# Nanobody substitutions against a bacterial TIGR04076 family protein

Target, a bacterial TIGR04076 family protein: MSYTDKKVKVTVIESKCPKYKVGDVICFEGSMLDKEHSDNVCMVAMNAIYPFIYAFRRGGDLKKGPYQCVDCNEAVVFEIESM

Starting nanobody (VHH): EVQLVESGGGVVQPGGSLRLSCAASGFTISDRVMYWYRQAAGIERELIASIYPRGETYYVDSVKGRFTISRDNSENTMYLQMNSLRAEDTGLYYCAKLDSSARLTGGYLGEEYFVWGQGTLVTVSS

Backbone model:
Amino acid sequence: MSYTDKKVKVTVIESKCPKYKVGDVICFEGSMLDKEHSDNVCMVAMNAIYPFIYAFRRGGDLKKGPYQCVDCNEAVVFEIESM
Amino acid sequence: EVQLVESGGGVVQPGGSLRLSCAASGFTISDRVMYWYRQAAGIERELIASIYPRGETYYVDSVKGRFTISRDNSENTMYLQMNSLRAEDTGLYYCAKLDSSARLTGGYLGEEYFVWGQGTLVTVSS
């Protein structure tokens, strides 16, 4: 368990933020962004949710969502899952 | 003003069916993830089903195959069709969504950041 290294997918489930639309995804393989399979990556969103992304990568037992970023005065809401 | 109003609860025998409704006002339900929760006496509310803006659905294992979440966007109403009801399905059923005014908080948002209806009671008794 402590050596688990899962792929992680972040999915936008609600958005009033102009940088994202519902269904956008951000995918990770190991410590690396999977650029070919990811939509826009907002660094403020990553700052808000990356610790949870890391926990999912390592097999953590967390709720898949909702996770929020509010930089634009309008929320964007994510779910996170390991694969 | 955002409001969620549940209805359709009642008393049924095991194996029976009920359809719950969640009438929404103050927002468009197809823009939001909508949730059904239930609460048995003396325990915390539990998520049982969700419907996503794109129409995808999620169910917990205990209701999968027996319950169906759906919505009618023209009536701004969500439904929960409950079939093959069991005694353990007894409880208060709530619809919910994330509160749009829940705010400049990044990270995980717990149930205290949700808008809740008043609940509708479902009793499954032999």

Numbering runs sequentially along each chain, not by an antibody scheme. All structures and binding effects described here were computed, not measured.

The site spanned the target's strand residues I13, E14, Y67, Q68, V77 and E79, loop residues including K16, V22 and K63 to P66, and helical F52. Binder CDR1 lay against target I13 and E14, while CDR2 reached target I13, V22, K64 and E79. CDR3 ran along target K63 to Q68, with backbone hydrogen bonds to P66 and Q68.

Each mutant was built on, and compared with, the best design so far, called the reference. All substitutions were in the binder.

## 1. V33A + G107A

V33A + G107A scored below the starting design. V33 had rested against target I13 and E14, and G107 had shared a backbone hydrogen bond with target Q68. The mutant could not be placed reliably on the target, and the two substitutions' effects could not be separated.

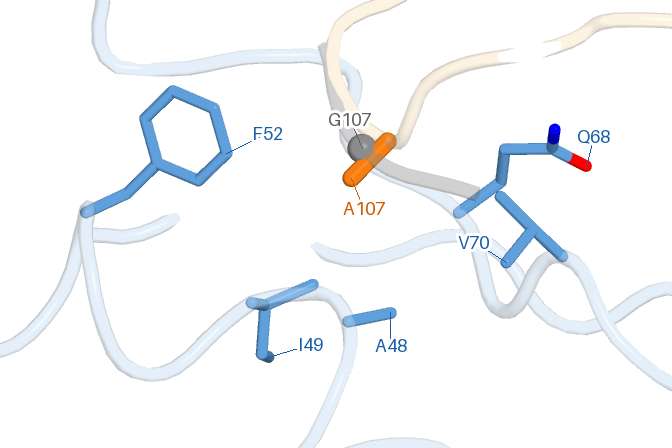
G107A near target A48, F52 and Q68, with the old residue in gray, the new in orange and the target in blue. These views use one predicted model apiece and draw its polar contacts as dashes; the text counts only contacts that most of the models share.

## 2. Y58E

Y58E increased predicted affinity. In CDR2, Y58 had only grazed target K64, whereas glutamate formed a salt bridge with it, probably the source of the gain. Binder L98 also picked up contact with target P66. This mutant became the reference.

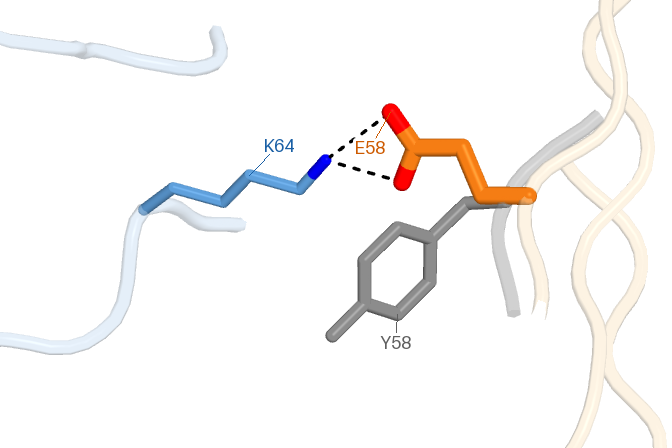
Y58E beside target K64.

## 3. G107I

The predicted effect of G107I was negative. Isoleucine kept the backbone hydrogen bond to target Q68 and added contacts with target A48, F52 and Y67. A neighboring bond to target Q68 moved from binder T105 to G106, suggesting that CDR3 had to adjust around the branched side chain at a cost the extra packing did not repay.

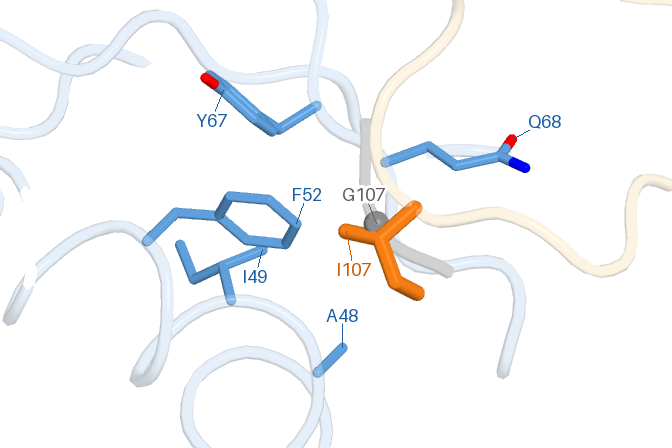
G107I among target A48, I49, F52, Y67 and Q68.

## 4. L104Y

L104Y scored level with the reference and was not kept. This CDR3 leucine had skimmed target V70, and tyrosine made only glancing contact with target Q68 and V70. The ring apparently found little surface to bury.

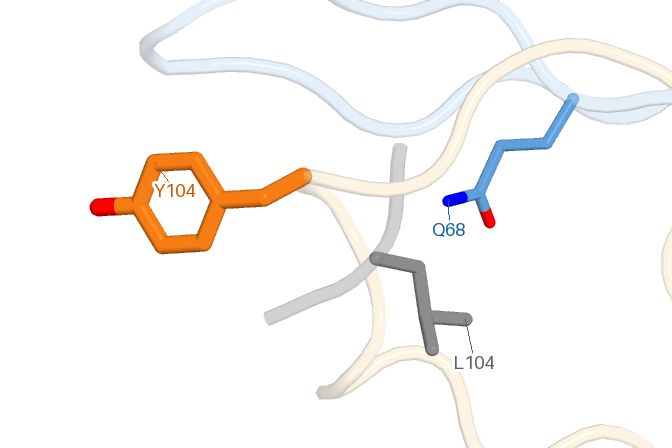
L104Y near target Q68.

## 5. G107P

With G107P, predicted affinity decreased sharply. No dependable bound model emerged. Proline lacks an amide hydrogen and restricts backbone angles, either of which could have disrupted glycine's backbone pairing with target Q68.

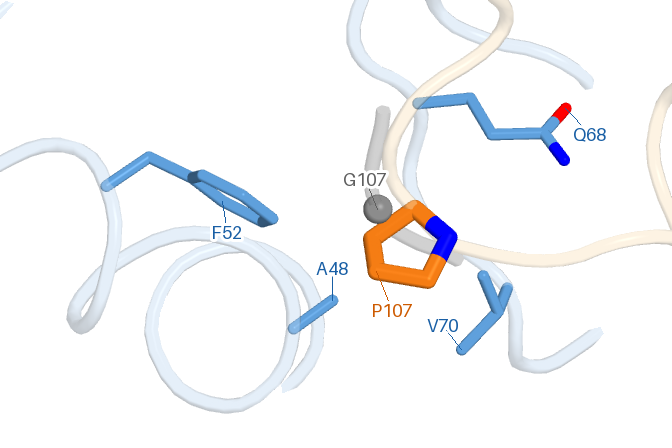
G107P with target A48, F52, Q68 and V70.

## 6. F114A

F114A scored far below the reference. The CDR3 phenylalanine had lain against target P66, and the mutant's binding geometry was uncertain. Aromatic rings pack well on proline, and alanine's methyl group was probably too small to replace that surface.

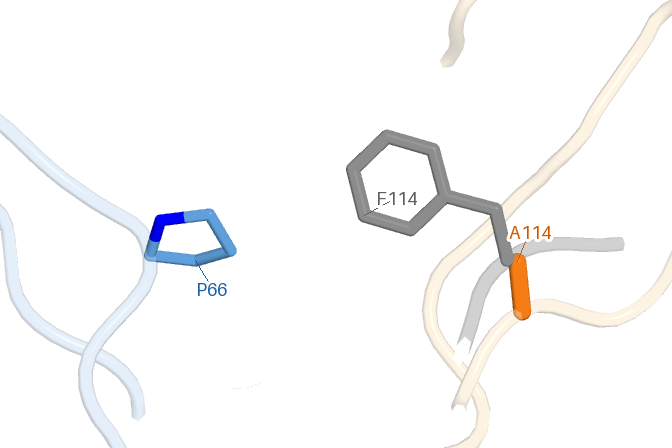
F114A beside target P66.

## 7. D31E + Y52V

D31E + Y52V had a strongly negative predicted effect. D31 in CDR1 had formed a salt bridge with target K16. Y52 in CDR2 had covered target I13 and E79 and hydrogen-bonded to target K64 and E79. The mutant gave no trustworthy complex. Y52V removed both ring and hydroxyl while D31E preserved charge, making Y52V the likelier cause, though neither was tested alone.

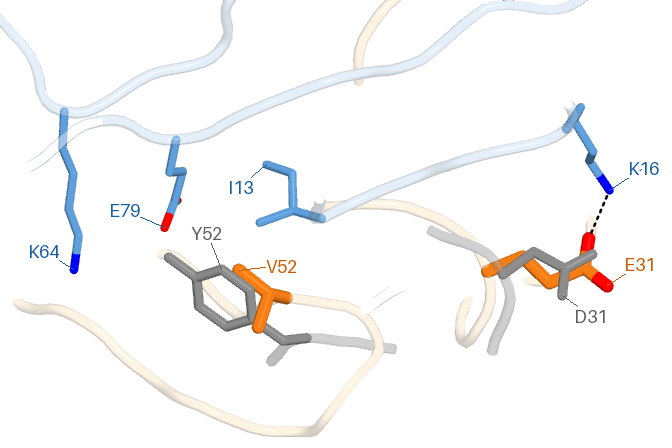
D31E and Y52V with target I13, K16, K64 and E79.

## 8. V33M + L104D

Predicted affinity decreased with V33M + L104D. V33 had touched target I13 and made a backbone hydrogen bond to target E14, while L104 had hardly reached target V70. The longer methionine may have fitted poorly, but without a reliable complex or single substitutions, the new aspartate could not be excluded.

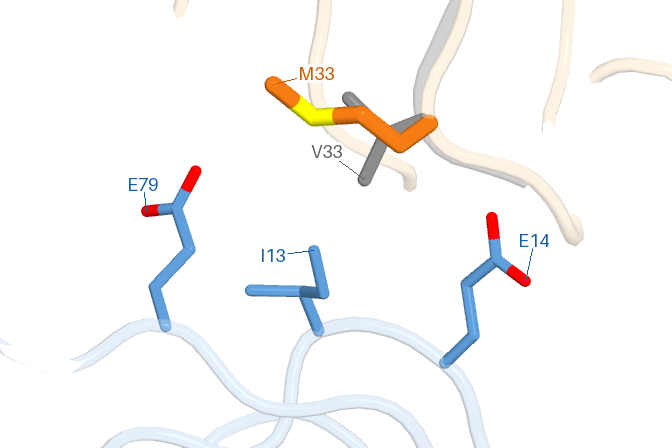
V33M near target I13, E14 and E79.

## 9. Y52W

Y52W scored far below the reference. Its position on the target was unresolved. Tryptophan is aromatic but bulkier, and lacks the hydroxyl available for tyrosine's hydrogen bonds to target K64 and E79. An aromatic ring alone therefore seemed insufficient here.

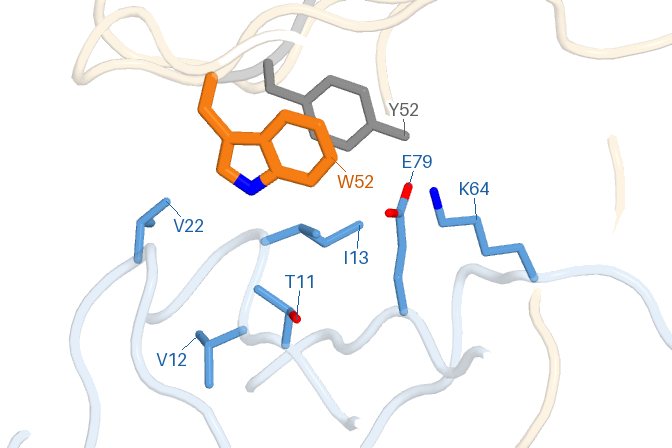
Y52W among target I13, V22, K64 and E79.

## 10. L104S

The predicted effect of L104S was positive, and it joined Y58E in the reference. Leucine had brushed target V70, and serine did little more with target Q68 and V70. Binder R54 lost contact with target G23, and binder T105 lost its hydrogen bond to target Q68. These contacts did not explain the gain.

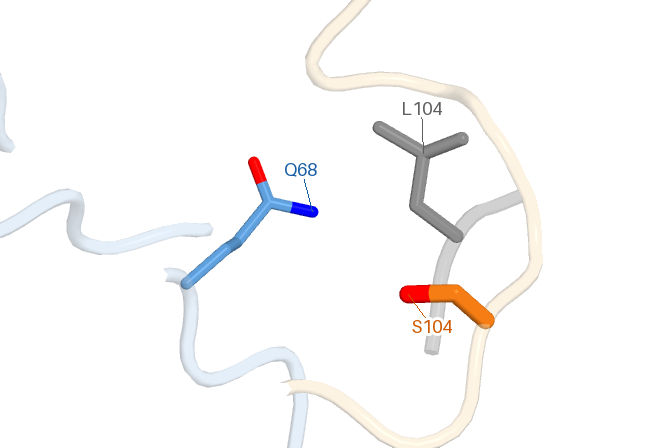
L104S near target Q68.

## 11. V33Y + P53F

V33Y + P53F greatly decreased predicted affinity. V33 had sat against target I13 and E14, and P53 against target V22. Two large rings in place of compact residues may have crowded CDR1 and CDR2 off this surface, although there was no credible bound model to confirm it.

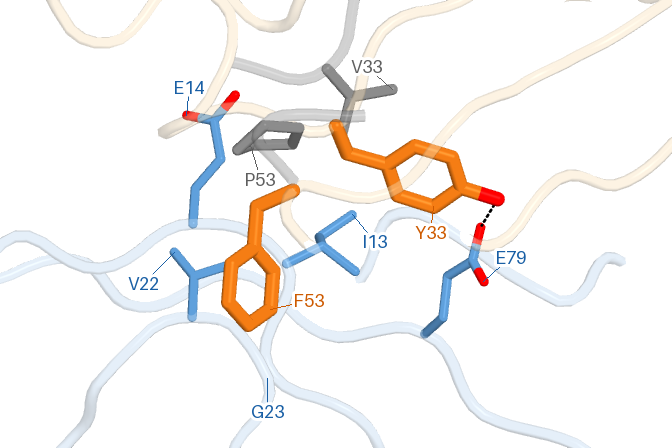
V33Y and P53F with target I13, E14, V22 and E79.

## 12. P53V + L98R

P53V + L98R scored above the reference, and both were carried forward. Valine preserved proline's contact with target V22. In CDR3, arginine retained leucine's packing against target P66 and V77 while adding a salt bridge to target E14 and a hydrogen bond to target Q68. Its aliphatic stem and charged tip plausibly suited this mixed surface, but its contribution was not isolated from that of P53V.

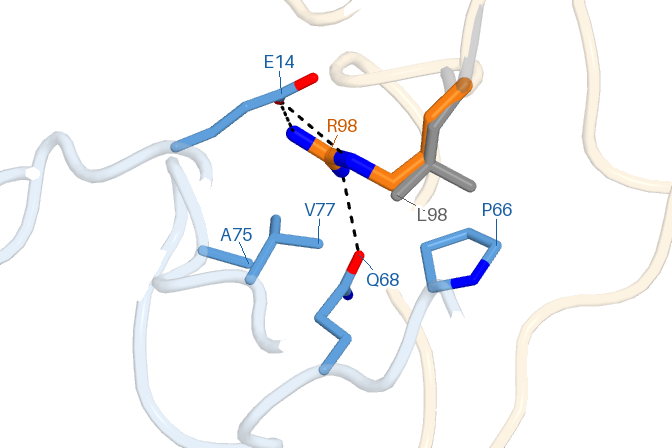
L98R among target E14, P66, Q68 and V77.

## 13. E58D

E58D left predicted affinity essentially unchanged, so E58 stayed. The shorter aspartate still formed the salt bridge to target K64, and binder L109 gained contact with target P66. Charge appeared to matter more than length.

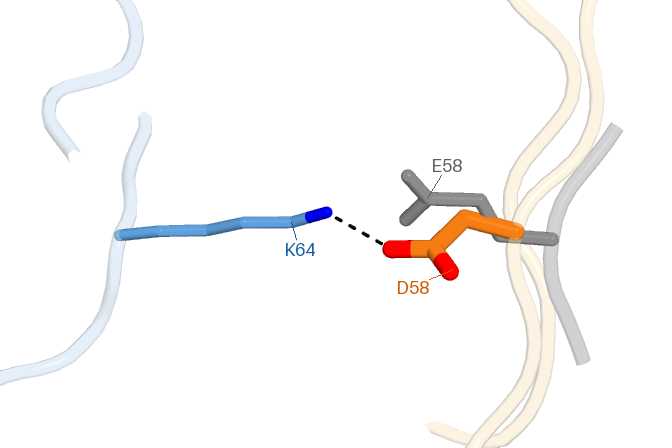
E58D beside target K64.

## 14. Y108R

Y108R had a negative predicted effect. The CDR3 tyrosine had spread across target F52, K63, G65, P66 and Y67, of which arginine kept only F52 and Y67. New contact between binder L109 and target P66 did not compensate. The broad ring probably filled this patch better, and a positive charge may have been unwelcome near target K63.

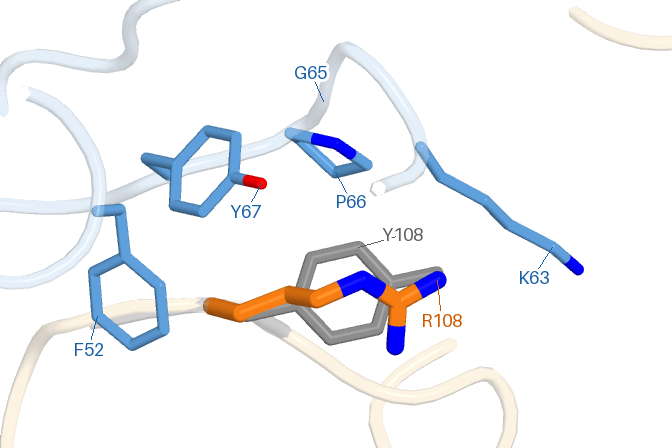
Y108R with target F52, K63, G65, P66 and Y67.

## 15. L109F

The predicted effect of L109F was neutral, and leucine was retained. Both residues paired their backbone with target P66 and leaned on target Q68. The larger side chain found no additional partner.

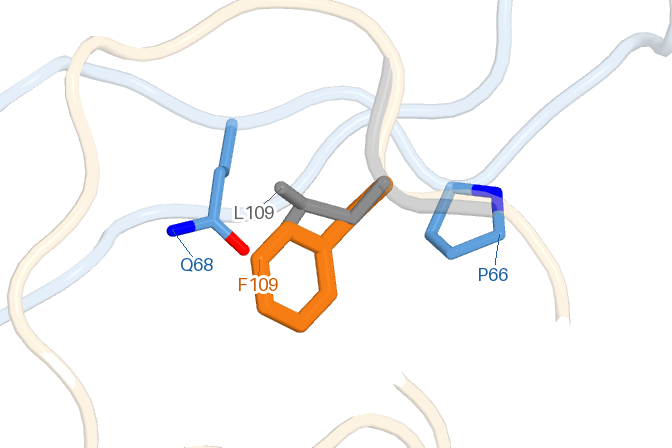
L109F beside target P66 and Q68.

## 16. R98E + G107A

R98E + G107A scored far below the reference. No reliable complex was obtained. Reversing the charge at 98 would replace a salt bridge to target E14 with likely repulsion, while alanine might disturb the backbone pairing with target Q68. Either or both could have been responsible.

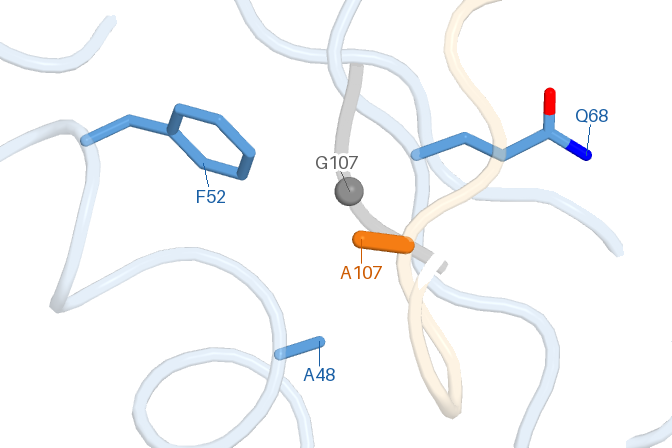
G107A near target A48, F52 and Q68.

## 17. R32Y + V33A

Predicted affinity decreased steeply with R32Y + V33A. Tyrosine still touched target E14 but lost arginine's salt bridge to it. Alanine kept the backbone hydrogen bond to target E14 but lost valine's packing against target I13 and E14. Binder E58 also came near the like-charged target E79, while binder L109 gained contact with target P66. The two CDR1 losses offered a plausible explanation, in unknown proportions.

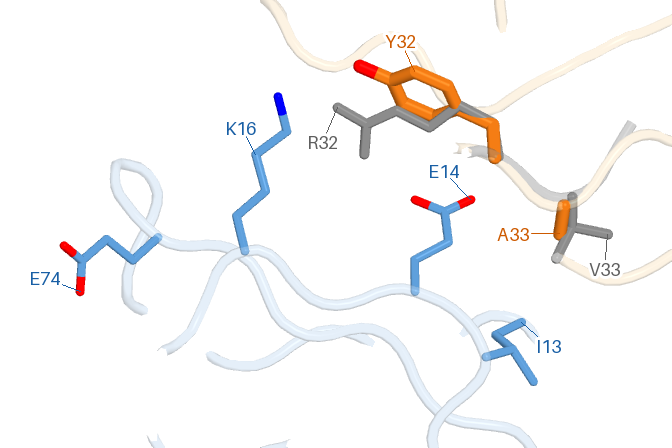
R32Y and V33A with target I13, E14, K16 and E74.

## 18. R54L + S104L

R54L + S104L scored above the reference, and both were kept. Like arginine, L54 lay against target V22, while the restored L104 remained at the fringe of target Q68 and V70. Binder D31 gained packing against target K16, binder T105 recovered its hydrogen bond to target Q68, and binder L109 lost contact with that glutamine. Because serine had earlier outscored leucine at 104, a better hydrophobic match at 54 was the likelier cause, though it was not tested alone.

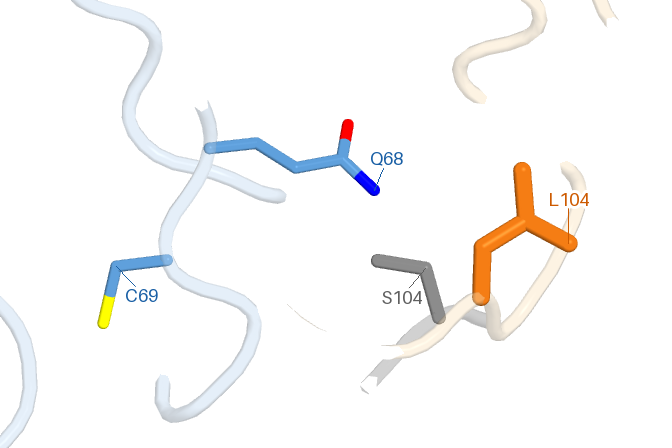
S104L near target Q68 and C69.

## The resulting design

The best design was mutant 18, carrying P53V + R54L + Y58E + L98R relative to the start. It scored far above the starting nanobody, and its interface was modelled with confidence.

Final sequence: EVQLVESGGGVVQPGGSLRLSCAASGFTISDRVMYWYRQAAGIERELIASIYVLGETEYVDSVKGRFTISRDNSENTMYLQMNSLRAEDTGLYYCAKRDSSARLTGGYLGEEYFVWGQGTLVTVSS

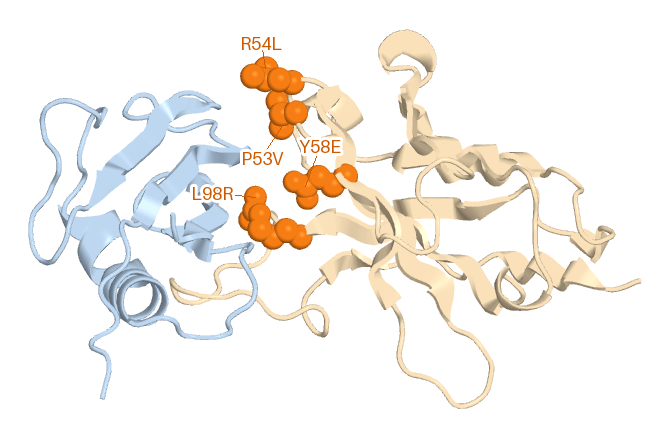
The whole final complex, with the target in pale blue, the binder in pale orange and side chains that differ from the start as orange spheres.

## What this target wants from a binder

The predictions favor a CDR3 whose backbone pairs with target P66 and Q68, with glycine at binder position 107. Aromatic binder residues support the interface: Y108 across target F52 and Y67, F114 on target P66, and Y52 on target I13 and E79, where even tryptophan scored far lower.

They also favor complementary charges. An acid of either length at binder 58 pairs with target K64. The best design also sets binder D31 against target K16 and binder R32 and R98 against target E14, with aliphatic residues at binder 33 facing target I13 and at 53 and 54 facing target V22. Evidence for these six positions came only from paired substitutions.

Binder 104 and 109 appear more tolerant. The predictions argue against isoleucine or proline at 107, removing the rings at 108 or 114, and replacing Y52. Less certainly, they argue against shrinking or enlarging V33 and giving up the positive charges facing target E14.